The target was a DUF3794 domain-containing protein.

Target sequence: MGKIQRDLIEYNGINDCPIKNTANFNQINIEERFCIPNQKPDMEQITRVWVKGKVVDYEIVKTPIGTSLEGQTVTGYKILVCGDINYKVEYVALEATQSVHTAHTTIPFCAYAVLPENTNPNARINSTILIEDVLSEQVDKRCIYNNITMMLLVDIC

Starting binder sequence: HDEFRRRYLELLEDLKQQNERQADRFRREYEAENGELTEREEQKFQGLRQRLQEQVDRLRERVERGQ

Folding the sequences together gives this model.
Amino acid sequence: MGKIQRDLIEYNGINDCPIKNTANFNQINIEERFCIPNQKPDMEQITRVWVKGKVVDYEIVKTPIGTSLEGQTVTGYKILVCGDINYKVEYVALEATQSVHTAHTTIPFCAYAVLPENTNPNARINSTILIEDVLSEQVDKRCIYNNITMMLLVDIC
Amino acid sequence: HDEFRRRYLELLEDLKQQNERQADRFRREYEAENGELTEREEQKFQGLRQRLQEQVDRLRERVERGQ
């Protein structure tokens, strides 16, 4: 995890390490409009962003995946994951003092990843959220368009 | 190794299409709430589309370098 400077914003939490080669993964993209709380002053310029994703809970589910050439249902496994993205923004206020303020929010998400057909449904699962990229775009004095791309990585123990 | 890269590149193509739809949706919702866009606002939304395309390009380059 490192700092990335882009478009005059310092992004914190974007993965800068090589992605582990794994068969069990998915990519998740979250779009979110975040408006700062009413008691906070208007924004002139976003300066820093922090993003961290975490898994809150998961469930392995058995699902039909097709029909064999002989007409029988073929089943597979998926992992259903629910988690949270913690988002924090730092900005310079649109006021004479140009004071620095922060605001934060938690963005819930759910996602799926396909698991092998031979998955042991009682296996221990380690799931990880890696933030691949973040775009925070100020669209007016109070609101930000966020686009967050992340990977769900699933290790079956 | 090659299977991971192949699947990841397929996901990036989906991401590209999703980003285009999301940017269009966000622009339409903003217009519905705030009325016709000023020229400055139009430039902001065009910049947003460009930066979302750059996101996809960065991720593609990263996986093609093996990172």

All structures and binding effects described here were predicted by a model, and experiments might show something different.

## Step 1: R62Y

We began in the binder's second helix with R62Y. Arg62 hydrogen-bonded to the backbone of target Asn15 and Cys17 and rested against Asp16.

The modelled interaction got much weaker, so the starting design remained the reference, the best design so far. Tyrosine kept the bond to target Cys17 and reached Ile19, but lost Asn15 and Asp16. Arginine, with several hydrogen-bond donors, probably suited this loop better than a single hydroxyl did.

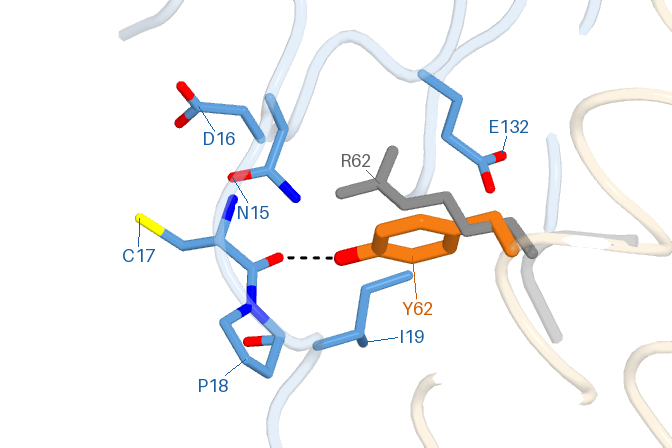
R62Y, with the old side chain in gray, the new one in orange, and target Asn15 through Ile19 and Glu132 in blue. Dashes in these pictures mark polar contacts in a single prediction; the text follows the consensus of the predictions, so the two can differ.

## Step 2: K44R

K44R replaced a second-helix lysine that only grazed target Glu137, Gln138 and Val139.

This substitution was expected to enhance affinity, and it entered the reference. Arg44 lay against target Val139 and hydrogen-bonded to its backbone, while binder Gln55 gained a bond to target Asn147. Arginine's broader tip may have engaged the strand more readily than lysine's amine.

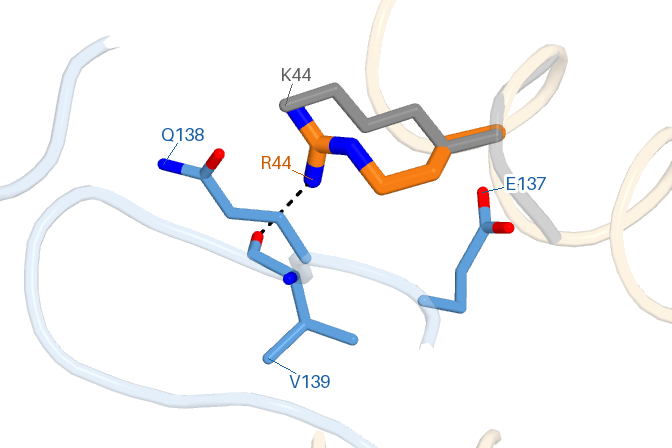
K44R beside target Glu137, Gln138 and Val139.

## Step 3: N19L

In the first helix, N19L removed an asparagine that hydrogen-bonded to target Asn147.

The modelled interaction got stronger, and the leucine was carried forward. Yet it only brushed target Asn29 and Asn147, and binder Glu33 and Gln55 lost polar contacts too. The contacts did not explain the gain, though leucine's greater preference for helices may have contributed.

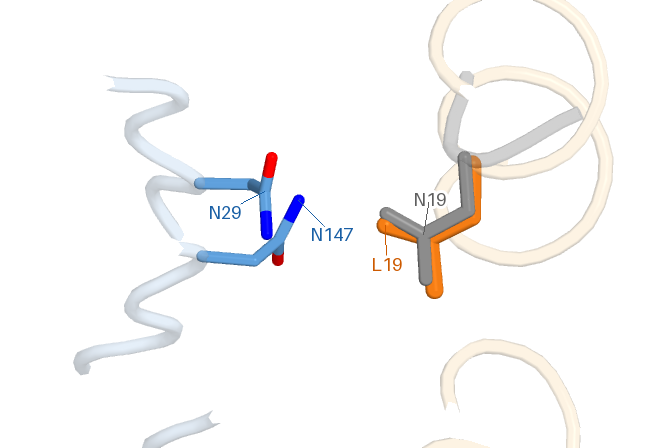
N19L near target Asn29 and Asn147.

## Step 4: Y8F

Y8F took the hydroxyl off a first-helix tyrosine that sat against target Phe25, Glu132 and Met151 and hydrogen-bonded to that glutamate.

Predicted affinity fell sharply, and the tyrosine stayed. Phe8 touched target Ile19, Phe25 and Met151 but no longer Glu132, which paired with binder Arg62 instead. The hydroxyl's bond apparently mattered more than these new contacts.

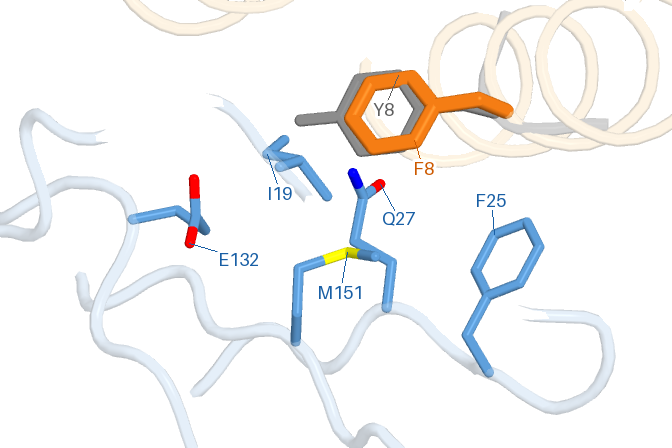
Y8F among target Ile19, Phe25, Gln27, Glu132 and Met151.

## Step 5: F4H

One helical turn earlier, F4H changed a ring that nestled among target Ile19, Asn21, Phe25 and Met151.

The change was expected to reduce affinity and was dropped. The binder took a different pose, with His4 bonding to target Asp84 and touching Thr106 and Pro108. A smaller, more polar ring probably held the original, largely nonpolar patch less well.

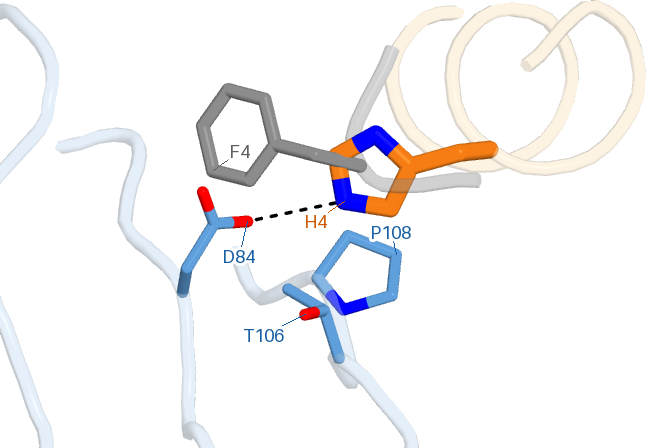
F4H with target Asp84, Thr106 and Pro108, the old binder laid onto the new pose.

## Step 6: E33D

E33D shortened a first-helix glutamate that, in this reference, made only glancing contact with target Arg33.

The modelled interaction was essentially unchanged, and the reference stood. Asp33 had no lasting target contact, and binder Tyr8 slipped off target Phe25. There was presumably little to lose at position 33.

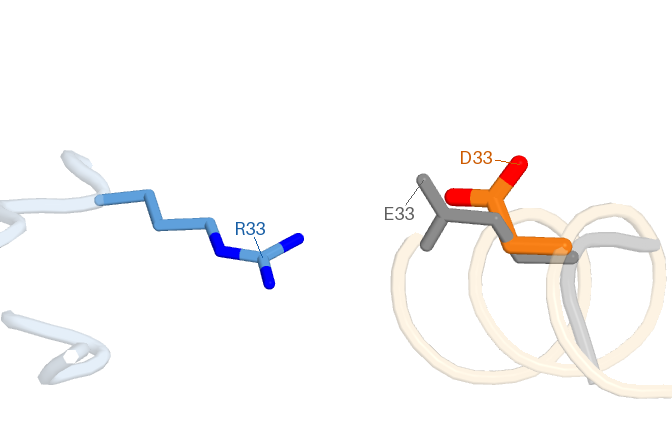
E33D beside target Arg33.

## Step 7: Q18V

Midway along the first helix, Q18V replaced a glutamine that scarcely reached target Asn29.

A much weaker modelled interaction followed, and valine was not kept. The pose shifted, bringing Val18 against target Glu32, Ile107 and Pro108, while binder Tyr8 lost target Phe25 and binder Arg62 lost its bond to target Asn15. Valine branches right beside the backbone, which helices tolerate poorly, and that may have unsettled the fit.

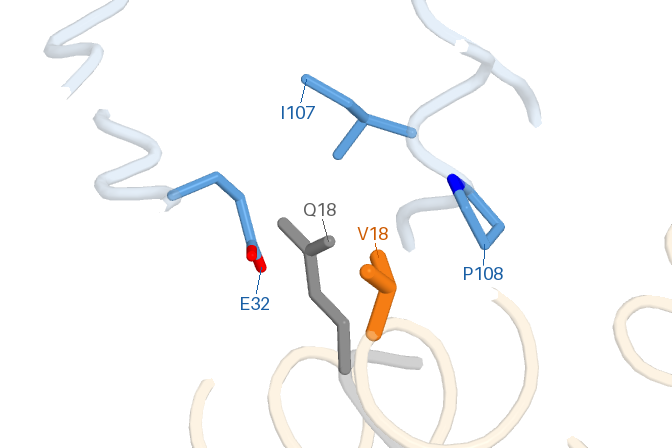
Q18V with target Glu32, Ile107 and Pro108, the old binder overlaid on the new pose.

## Step 8: Q67R

Q67R altered the binder's C-terminal residue, whose backbone hydrogen-bonded to the backbone of target Ile19.

Expected affinity hardly moved, so glutamine remained. Arg67 lost that bond and only skimmed target Pro18 and Ile19, suggesting that this tail contributed little.

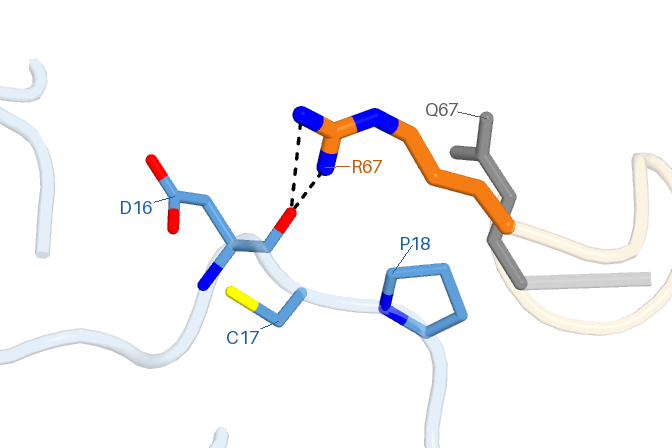
Q67R near target Asp16, Cys17 and Pro18.

## Step 9: L52V

L52V trimmed a second-helix leucine that pressed against target Leu135 and Asn147.

This was expected to reduce affinity greatly, and the reference kept leucine. Val52 made no steady target contact. Binder Leu48, Arg58 and Leu59 also lost packing, although binder Leu15 and Glu33 gained contacts. Valine was probably too short to reach the target's strands and keep this helix seated.

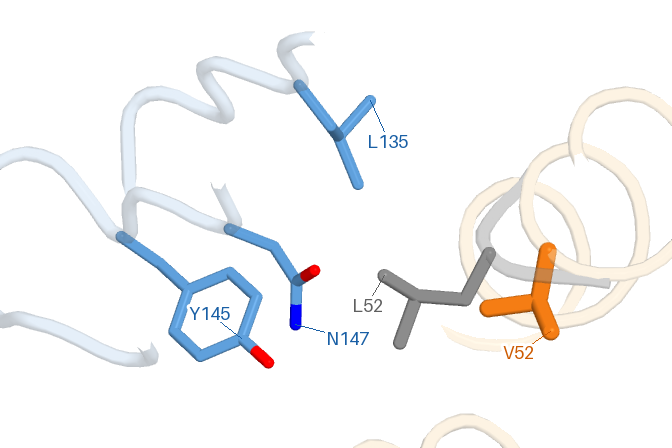
L52V with target Leu135, Tyr145 and Asn147.

## Step 10: Q18I

Q18I returned to the binder glutamine at the fringe of target Asn29.

The modelled interaction became far weaker, and the substitution was discarded. Ile18 found no stable partner, the pose shifted, and binder Phe4 and Leu48 lost target Asn21 and Glu137, respectively. Isoleucine shares valine's branching at the beta carbon, which strengthened the suspicion that this shape was the trouble.

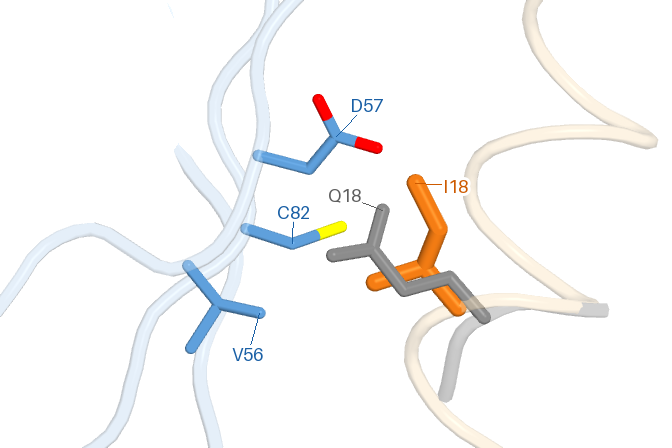
Q18I with target Val56, Asp57 and Cys82, the old binder superimposed on the new pose.

## Step 11: D2E

Near the binder's N-terminus, D2E lengthened a loop aspartate that had no persistent contact with the target.

Predicted affinity stayed level, and aspartate was retained. Glu2 did not engage the target either, so keeping the same charge outside the interface plausibly changed little.

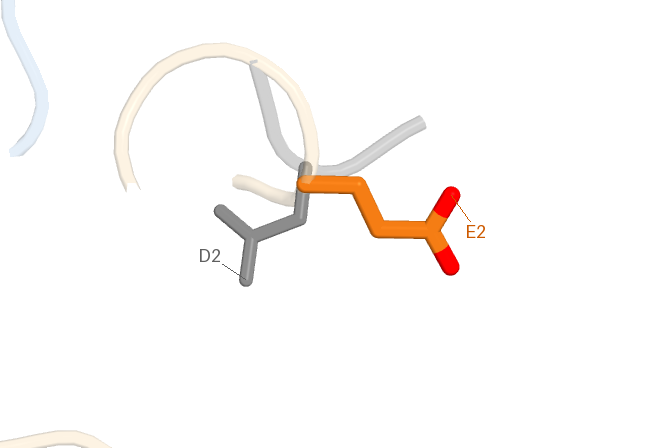
D2E, with no target residue close enough to be drawn.

## Step 12: F4Y

F4Y added a hydroxyl to the binder ring lodged against target Ile19, Asn21, Phe25 and Met151.

The modelled interaction weakened, leaving the reference as it was. Tyr4 kept only Phe25 of those target partners and picked up Thr22. Binder Tyr8 also left target Phe25 and bonded to Gln27. The added bulk and polarity seemed to displace the ring from its nonpolar seat.

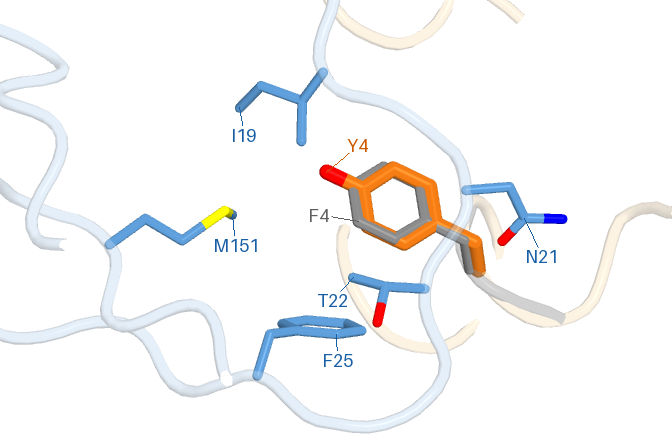
F4Y among target Ile19, Asn21, Thr22, Phe25 and Met151.

## Step 13: R51I

In the second helix, R51I replaced an arginine that lay along target Leu135 and formed a salt bridge with Glu137.

A large loss of affinity was predicted, and arginine stayed. The binder adopted another pose, in which Ile51 held no steady contact. A short, uncharged side chain could not replace the salt bridge, which had probably helped to position the helix.

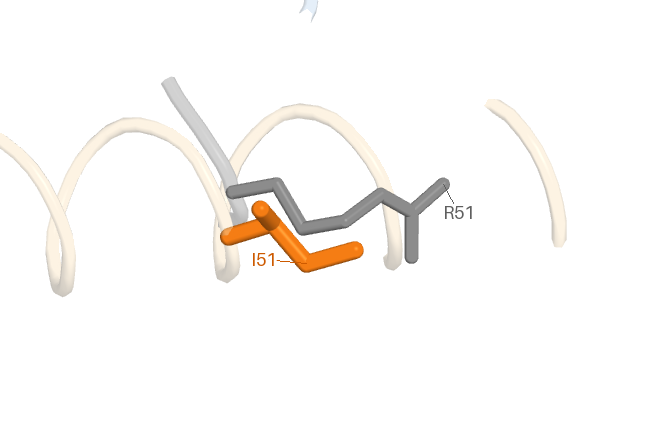
R51I, with the old binder laid onto the new pose and no target residue near enough to draw.

## Step 14: Q18E

Q18E put a negative charge on the first-helix glutamine that lightly touched target Asn29.

The modelled interaction was about as strong as before, and the reference did not change. Glu18 made the same faint contact, while binder Leu52 gained packing against target Tyr145. Glutamate preserves glutamine's shape, which seemed to matter more here than charge.

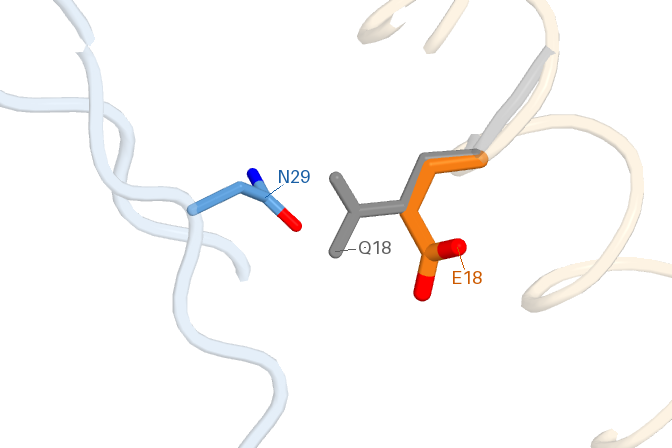
Q18E beside target Asn29.

## Step 15: F4L

With F4L, an aliphatic side chain replaced the binder ring that contacted target Ile19, Asn21, Phe25 and Met151.

The substitution was expected to reduce affinity steeply and was set aside. Leu4 touched target Asn21, Thr22 and Phe25 but missed Ile19 and Met151, as histidine and tyrosine had. The site appeared to need both phenylalanine's broad ring and its lack of polar groups.

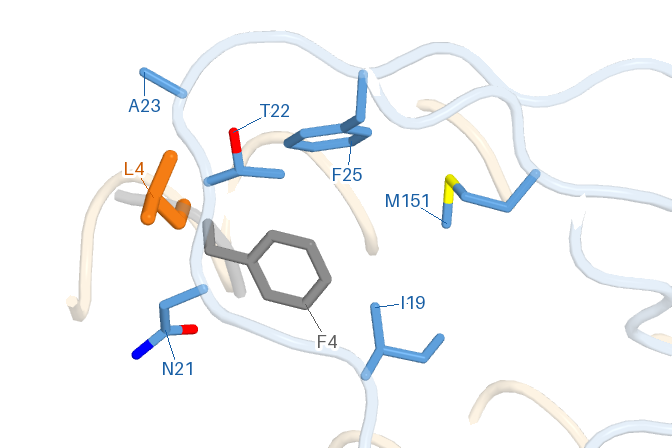
F4L among target Ile19, Asn21, Thr22, Ala23, Phe25 and Met151.

## Step 16: L15V

L15V shortened a first-helix leucine that leaned on target Asn29.

The modelled interaction got weaker, so leucine remained. Val15 settled against target Gln27 instead, and binder Tyr8 and the backbone of binder Leu12 both bonded to that glutamine. These additions apparently did not offset valine's shorter reach or its poorer fit in a helix.

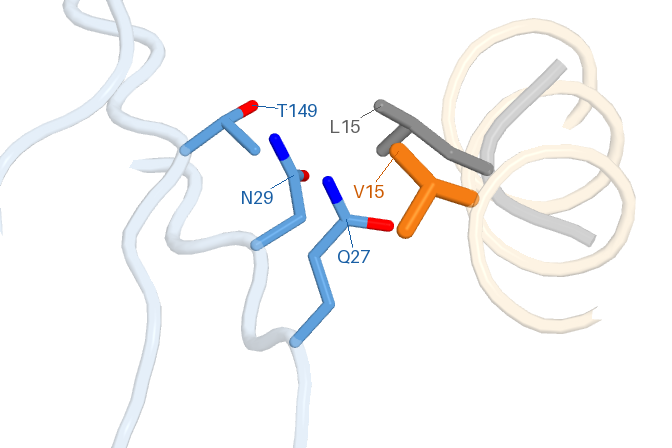
L15V with target Gln27, Asn29 and Thr149.

## Step 17: Q55R

Q55R changed a second-helix glutamine that rested on target Asp133 and hydrogen-bonded to Thr149.

Arginine was expected to enhance affinity, and this design became the reference. Arg55 formed a salt bridge with target Asp133 and hydrogen bonds with Asn29, Thr149 and Asn147, including the backbone of Asn147. Its length and charge probably let it tie this polar cluster together. Elsewhere, binder Glu33 regained its salt bridge to target Arg33, while binder Arg44 lost its bond to target Val139.

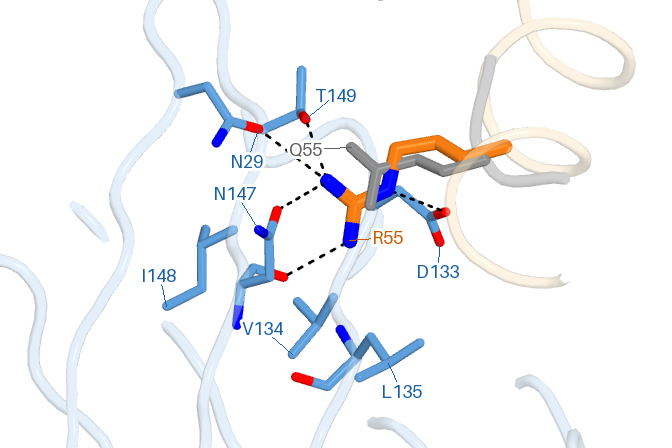
Q55R with target Asn29, Asp133, Leu135, Asn147 and Thr149.

## Step 18: Q18M

Q18M placed methionine where the binder's glutamine still only just met target Asn29.

No real change in affinity was predicted, and glutamine was kept. Met18 packed against target Asn29 without evident benefit. Like glutamate, it is unbranched at the beta carbon, which may explain why both were tolerated.

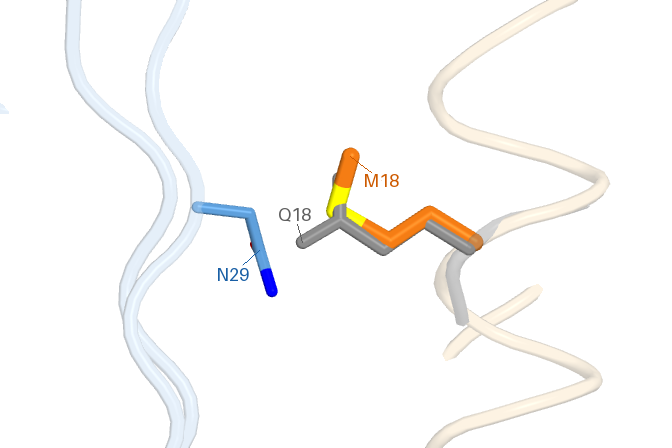
Q18M beside target Asn29.

## The resulting design

The best design overall carried K44R/N19L/Q55R, and its modelled interaction was far stronger than that of the starting binder, with a confidently predicted interface.

Final binder sequence: HDEFRRRYLELLEDLKQQLERQADRFRREYEAENGELTEREEQRFQGLRQRLQERVDRLRERVERGQ

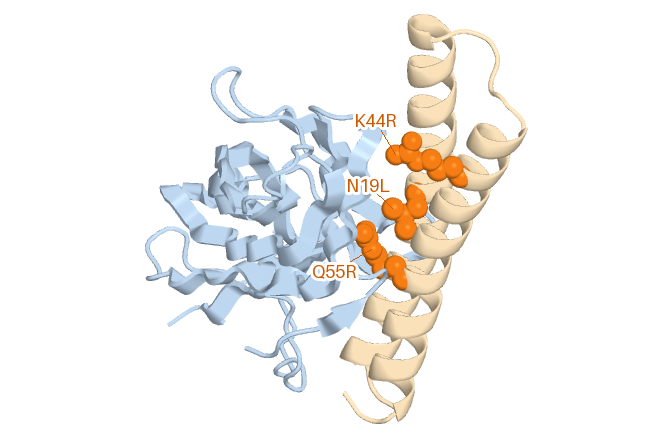
The whole final complex, with the target in pale blue, the binder in pale orange and the K44R/N19L/Q55R side chains as orange spheres.

## What this target wanted

On the binder's first helix, the predictions favored two distinct aromatic residues: phenylalanine at position 4, against target Ile19, Phe25 and Met151, and tyrosine at position 8, with its hydroxyl bonded to target Glu132. They also preferred leucine to valine at binder positions 15 and 52, one on each helix, and leucine to asparagine at 19, although that residue hardly met the target.

Along the second helix, they favored arginines facing acidic side chains and accessible backbone. In the final model, binder Arg44 and Arg51 paired with target Glu137, binder Arg55 linked target Asp133 to Asn29, Asn147 and Thr149, and binder Arg62 held the target's loop at Asn15 and Cys17.

The predictions disfavored giving up Arg51 or Arg62, altering either aromatic residue, and every valine or isoleucine tried in the helices, even at position 18, where glutamine, glutamate and methionine served about equally. The substitutions tried at binder positions 2, 33 and 67 made little difference to expected affinity.